# Side-chain changes in a minibinder against a SpoIIAA-like protein

The target is a SpoIIAA-like protein from Flavobacteriaceae, or possibly one domain of it: MGFVKDSSFYHDAIQILEYPWGDYYMFSTYIVSEIKEGVVYTWDDHAAPVVKELSELYDQKGENLVLIANRVHSYSVKPSDWIKFFKSEYKLKGYAIVTYSRKGFITSLIEKLFMRSTFQSFDNLEEAIAWAKEVTNTTESKSNGKSA

The starting design is a minibinder of 64 residues: NAELFYRLLSSNKLLKYGIKFVKARYNKKTDKHEFFLREIDTGHLYKLSVDPEWFMQTYDYVEQ

Folding the sequences together gives this model.
């Protein structure tokens, strides 16, 4: 079980957004969400208001951020609402899901089919955070040495 | 809407993760569309239930 508050990462959080349906831990280049048990997560009721607030606080539309969904609790997701998310102006650099069961892992792979951004599944928070830092740390040297 | 799930799952994009699409059906008793996926390495079957509002849940499935 890997709650942020029980991890060494807790003290690195810049700010914590507490909503009735879950918490969002803000870091410099990534966000960790922890949705409460039994929530039926949708774009209109949950994601859209959070995306609006995060856009204002980070002063960007997600282009330099990774969202890590830390699924320590079981909740339902409406996959068709990811289509609404992709049509929105909010565009994450990457998306990670941390699950703690085989069924959770399979579910995350199905959700990946609806994602357009870089997506990865993990079974621990530490690896997801390391990946998020790598994805957002793009002093890229893949120069066009082969651009012929 | 059920067509979107069918299209995405039946394309076997999950095959690289060892997950194969088996079949889809509509369950009149629960009013849900069901999609069956098999883990190739174990033979274990998973049932994905999607209701008309497109809420999704995944279950272990034991063939009867």
């Amino acid at each position: 079980m890997g709650f942020v508050k029980d991890s060494s990462f807790y003290h690195d959080a810049i700010q914590i957004l507490e909503y009735p349906w879950g918490d969002y831990y803000m870091f410099s280049t990534y966000i960790v969400s922890e949705i409460k048990e039994g929530v039926v997560y949708t774009w209109d009721d949950h994601a859209a208001p959070v995306v609006k607030e995060l856009s204002e606080l980070y002063d960007q539309k997600g282009e330099n951020l990774v969202l890590i969904a830390n699924r320590v609790h079981s909740y339902s997701v409406k996959p068709s609402d990811w289509i609404k998310f992709f049509k929105s102006e909010y565009k994450l650099k990457g998306y990670a899901i941390v699950t703690y069961s085989r069924k959770g892992f399979i579910t995350s792979l199905i959700e990946k089919l609806f994602m357009r951004s870089t997506f990865q599944s993990f079974d621990n928070l530490e690896e997801a955070i390391a990946w998020a830092k790598e994805v957002t740390n793009t002093t890229e040297s893949k120069s066009n040495g082969k651009s012929a | 809407n059920a067509e979107l799930f069918y299209r995405l799952l039946s394309s076997n994009k999950l095959l690289k993760y060892g997950i194969k699409f088996v079949k889809a059906r509509y369950n009149k008793k629960t009013d849900k569309h069901e999609f069956f996926l098999r883990e190739i390495d174990t033979g274990h079957l998973y049932k994905l239930s999607v209701d008309p509002e497109w809420f999704m849940q995944t279950y272990d499935y034991v063939e009867q």

The site centres on a helical stretch of the target, where nonpolar I106, L109, I110, L113 and F114 lie among R102, K103, T107, E111 and K112. It extends to target P79 and to loops carrying V40, T42, S76, V77 and K78. The binder meets this surface with its first helix, the following loop and its strands.

All structures and binding outcomes here are computed predictions, and none has been measured. Each mutant is compared with its parent, the best design up to that point, and a change is kept only if it improves on that parent.

## T58→D

Binder T58, on the fourth strand, forms a hydrogen bond with target T107. What happens when aspartate takes its place?

The change is predicted to diminish binding. The mutant cannot be placed reliably on the target, so its contacts offer no explanation. One possibility is that a charged group is costly to strip of water here.

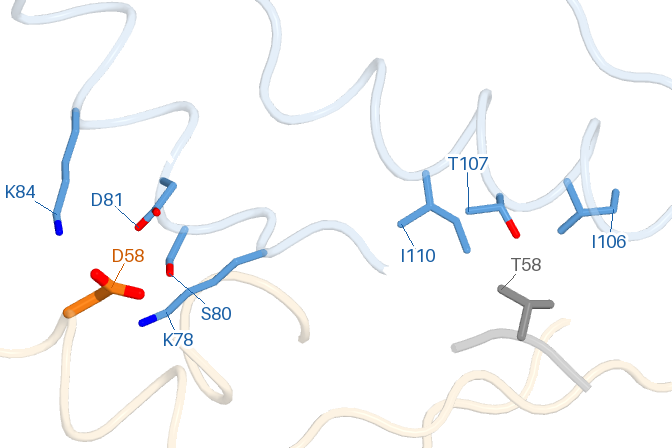
T58→D is laid onto the parent's pose, with the old side chain gray, the new one orange and target residues, including I106, T107 and I110, blue. These views use one predicted model apiece and draw its polar contacts as dashes; the description keeps to bonds found in a majority of the models.

## L14→I

In the loop after the binder's first helix, L14 rests against target L109 and L113. Does it matter if leucine becomes its isomer, isoleucine?

Predicted affinity decreases sharply, and no dependable model of the complex emerges. Isoleucine branches closer to the backbone, so the position may be sensitive to shape, though there are no contacts to confirm this.

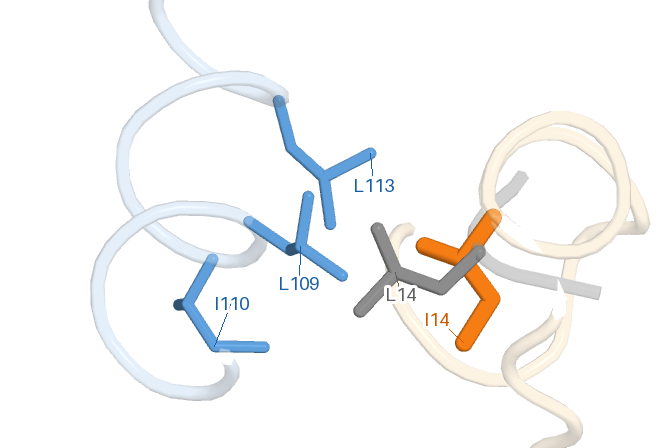
L14→I is shown with target L109, I110 and L113.

## T58→L

Leucine's side chain cannot make the hydrogen bond that binder T58 offers target T107. How does that exchange play out?

It is predicted to boost binding greatly, and this mutant becomes the parent. L58 lies against target K103 and I106, while binder Q57 loses its hydrogen bond to target S76. Nonpolar contact with isoleucine and the hydrocarbon stem of lysine probably outweighs the lost polar bonds, which would also fit the result for aspartate.

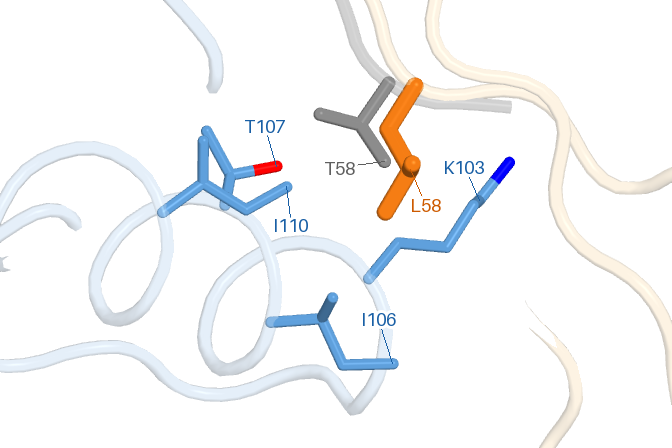
T58→L is shown with target K103, I106, T107 and I110.

## W54→G

In this parent, W54 on the binder's fourth strand only grazes target P79. What follows if glycine removes the side chain altogether?

The change is expected to help, and it joins L58 in the parent. G54 has only marginal contact with target V77, K78 and P79, but binder M56 gains a backbone-to-backbone hydrogen bond with target V77. Less bulk or greater backbone freedom may let the strand settle against that target loop.

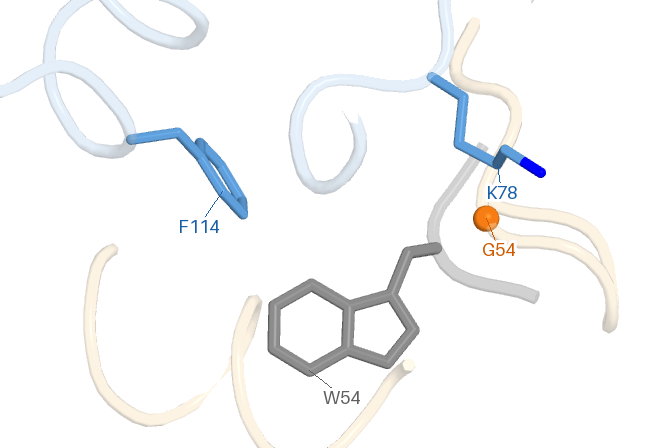
W54→G appears alongside target K78 and F114.

## L14→Y

Tyrosine would bring a ring and a hydroxyl to the spot where binder L14 meets target L109 and L113. How does it compare?

The mutant underperforms in silico. Y14 touches target L109, K112 and L113 and hydrogen bonds to the backbone of L109. Binder Y17 gains a backbone hydrogen bond to target R102 and contact with F105, but loses its hydrogen bond to K112. Binder I19 also reaches target R102. The rearrangement may cost more than the added contacts return.

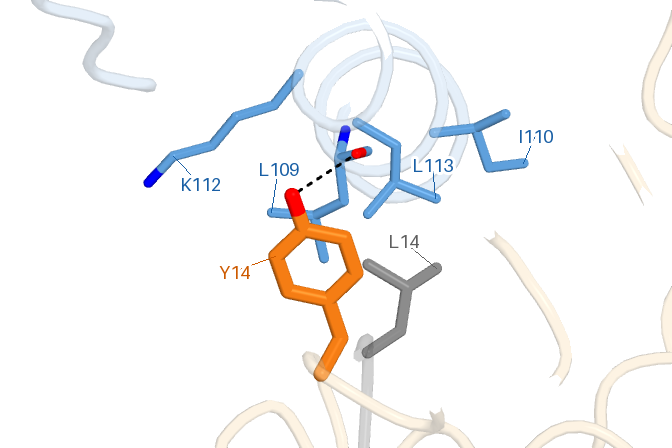
L14→Y is drawn with target L109, I110, K112 and L113.

## F5→I

On the binder's first helix, F5 spans target P79 and F114. What does the smaller, still nonpolar isoleucine do here?

It is predicted to be deleterious. I5 keeps contact with target F114 but not P79, and binder M56 loses both its backbone bond to target V77 and its contact with E111. The ring's reach seems to help hold these parts of the interface together.

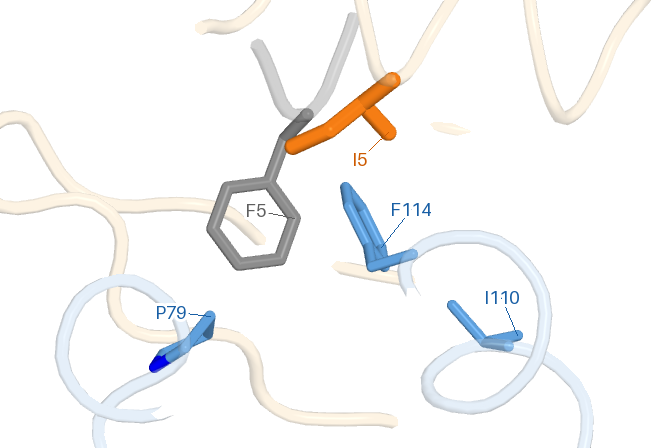
F5→I is shown near target P79, I110 and F114.

## F55→Y

Binder F55, on the fourth strand, lies across target loop residues V40, T42, S76, V77 and K78. What is the effect of adding a hydroxyl to its ring?

Predicted affinity decreases. Y55 still meets target V40, T42 and K78 but no longer S76 or V77. Making room for the hydroxyl may shift the ring out of its close fit.

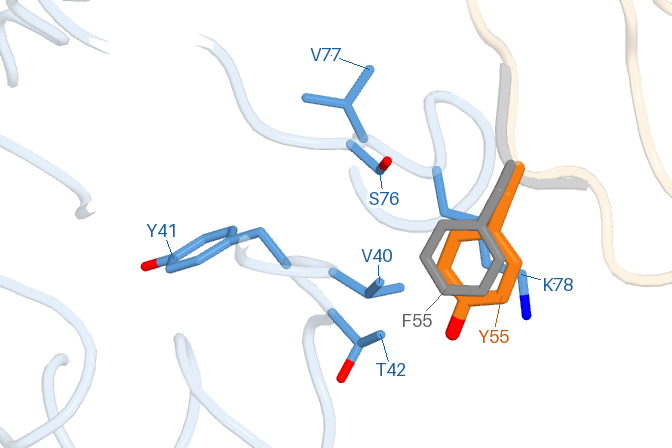
F55→Y appears with target V40, Y41, T42, S76, V77 and K78.

## F55→E

The target patch under binder F55 includes both nonpolar V40 and positively charged K78. How does negatively charged glutamate fare there?

The change is expected to hurt. E55 retains only target V40 and K78, and the backbone bond between binder M56 and target V77 disappears. Taken with tyrosine, this suggests that the patch favors a broad, wholly nonpolar ring.

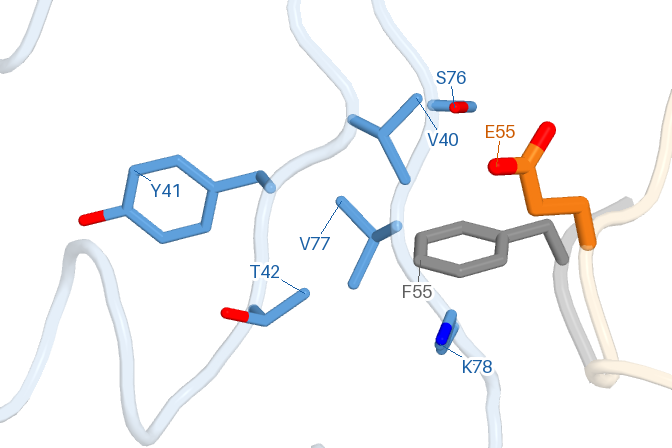
F55→E is drawn with target residues including V40, T42, V77 and K78.

## L48→W

From the binder's third strand, L48 contacts target I110. What if the much larger tryptophan stands there?

It is predicted to diminish binding severely. W48 still meets target I110, but binder L4 parts from target F114, binder F55 loses target V77, and binder M56 loses its backbone bond to that valine. The large ring plausibly acts as a wedge, loosening the interface well beyond its own position.

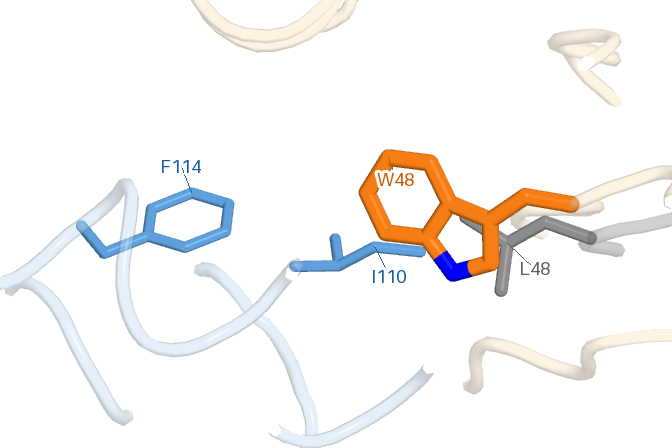
L48→W is shown beside target I110 and F114.

## L14→W

And how does tryptophan behave in the binder's loop, replacing L14 against target L109 and L113?

This mutant underperforms the parent in silico. W14 contacts target L109 and I110, while binder N12 takes over from K13 against target L113. Binder Y17 trades its hydrogen bond to target K112 for a backbone bond to R102 and contact with F105, and binder F55 loses target S76. The isoleucine, tyrosine and tryptophan results together suggest that the loop depends on leucine's particular size and shape.

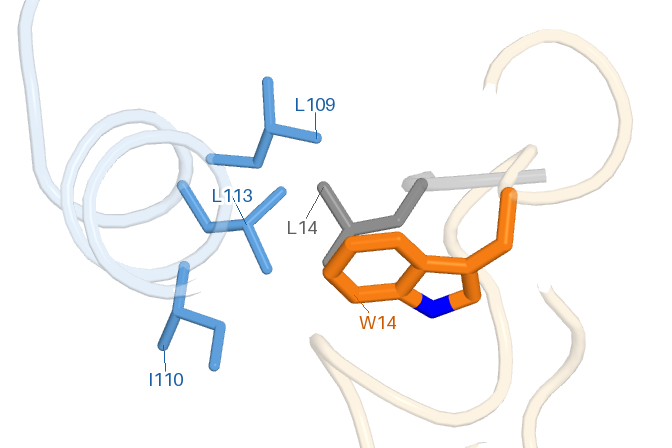
L14→W appears with target L109, I110 and L113.

## Y59→D

Binder Y59, on the fourth strand, just brushes target K103. Does putting aspartate near that lysine make a difference?

The change is predicted to be neutral, so the parent stays. D59 likewise makes only glancing contact with target K103. Any attraction between the charges may be screened by water.

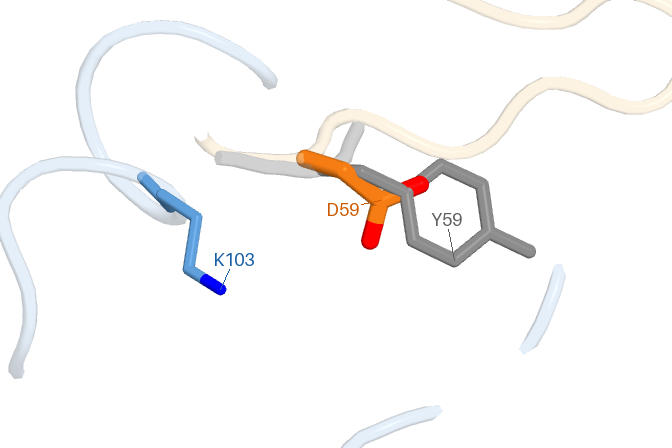
Y59→D is shown with target K103.

## Y59→G

What if binder Y59, with its faint contact to target K103, becomes glycine instead?

Predicted affinity is essentially unchanged, and tyrosine is retained. G59 remains at the fringe of target K103. Since a ring, an acid and no side chain perform alike, this side chain probably contributes little to the interface.

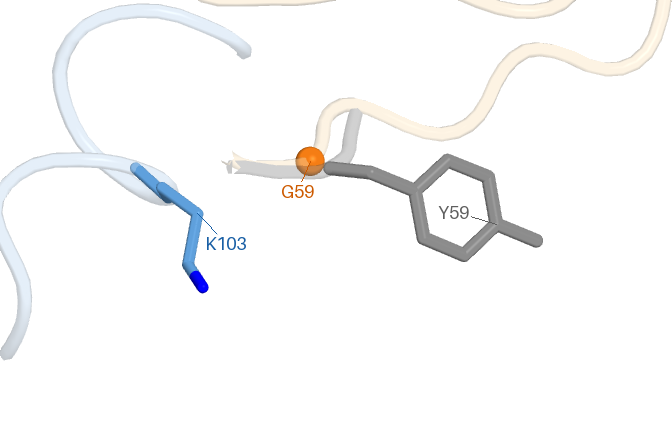
Y59→G is drawn beside target K103.

## E53→Y

Binder E53 sits in the loop before the fourth strand, scarcely reaching target K78. What comes of exchanging its charge for a tyrosine ring?

The mutant performs about as well as the parent in silico and is not carried forward. Y53 hardly engages target K78 either, so the position is probably too peripheral for this exchange to matter.

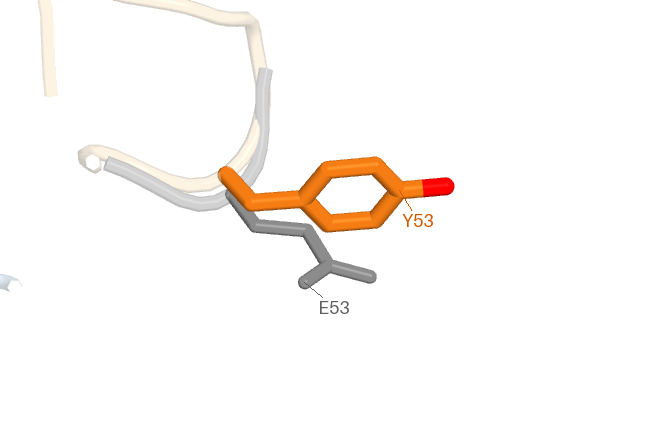
E53→Y is shown with no target residue close enough to draw.

## L8→Q

On the binder's first helix, L8 nestles against target L113 and F114. How does glutamine, similar in size but polar, compare?

It is predicted to be deleterious. Q8 touches the same target residues, so the contacts alone do not explain the result. A likely cost is burying an amide against side chains that offer it no hydrogen bond partner.

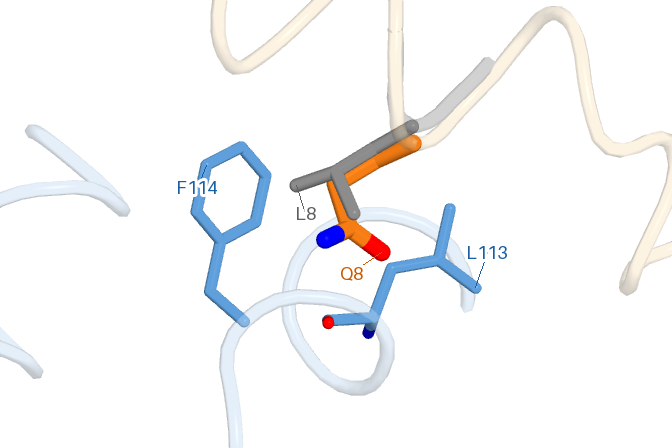
L8→Q appears with target L113 and F114.

## M56→F

Binder M56, on the fourth strand, contacts target P79, I110 and E111 while its backbone bonds to that of V77. What happens when a rigid phenylalanine ring replaces its flexible side chain?

Predicted affinity decreases. F56 keeps target P79, I110 and E111 and adds T107, but the bond to V77 is gone. Binder L9 loses target I110 and binder F55 loses target T42 and S76, although binder Y17 gains a backbone bond to target R102. The ring may push the strand away from the target loops.

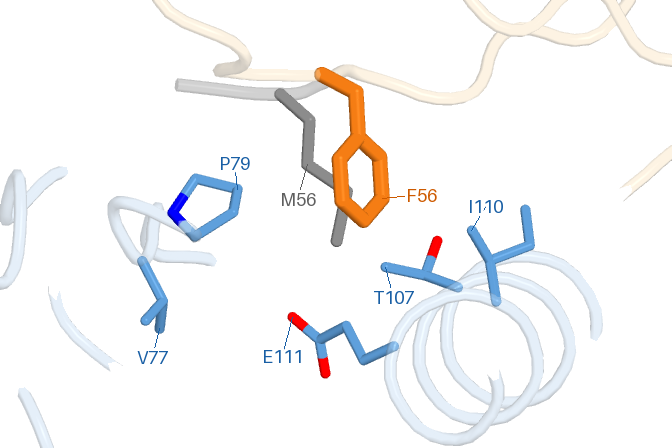
M56→F is shown among target V77, P79, T107, I110 and E111.

## F5→Y

Tyrosine keeps the ring that binder F5 sets against target P79 and F114, and adds a hydroxyl. Which way does that move the prediction?

The change is expected to hurt. Y5 has the same partners, so the contacts reveal no cause, but the hydroxyl may be poorly accommodated in nonpolar surroundings. With the isoleucine result, this suggests that both reach and nonpolar character matter here.

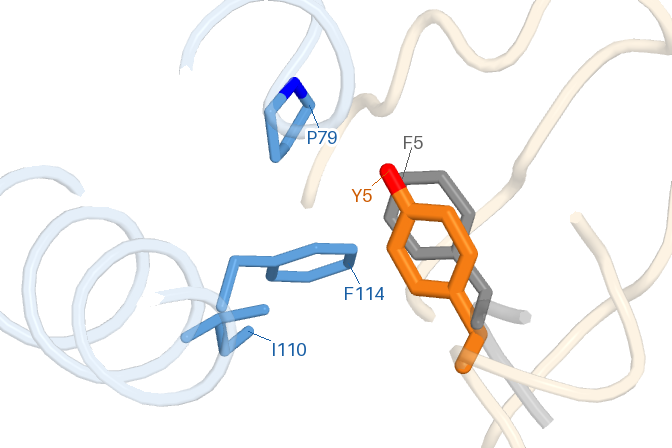
F5→Y is drawn with target P79, I110 and F114.

## The resulting design and what the target asks of it

The best design of the series carries T58→L and W54→G, and it far outperforms the start in silico: NAELFYRLLSSNKLLKYGIKFVKARYNKKTDKHEFFLREIDTGHLYKLSVDPEGFMQLYDYVEQ

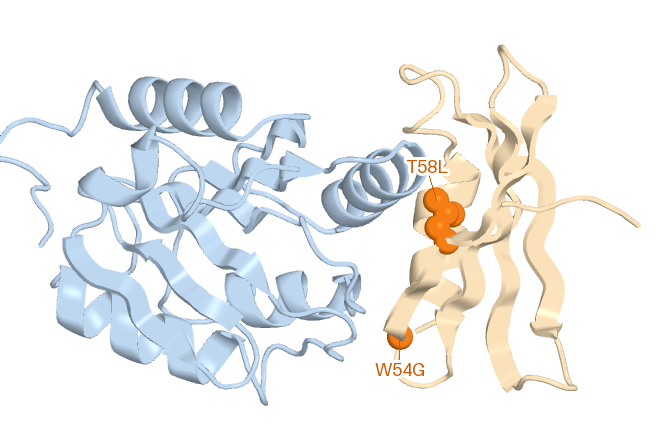
The whole complex shows the target in pale blue and the binder in pale orange, with the changes W54→G and T58→L marked as orange spheres.

The predictions favor closely fitted nonpolar side chains along the target's helical face. On the binder, that means phenylalanine at position 5 for target P79 and F114, and leucines at 8 for target L113 and F114, at 14 for L109 and L113, at 48 for I110, and at 58 for K103 and I106. The confidently modelled complex also has salt bridges from binder E39 to target R102 and from binder D60 to target K103, plus a hydrogen bond from binder Y17 to target K112, though no mutant tests these directly.

At the target loops, the predictions favor a plain aromatic ring at binder position 55, flexible methionine at 56 and glycine over tryptophan at 54, a combination that allows a backbone hydrogen bond to target V77. Binder positions 53 and 59 appear indifferent to the changes tried.

They disfavor polar or charged groups at binder positions 5, 8, 55 and 58, bulky rings at 14, 48 and 56, and isoleucine at 5 or 14. The largest predicted penalties come from isoleucine at 14 and tryptophan at 48, which suggests that a nonpolar side chain suits this target only when its shape also fits.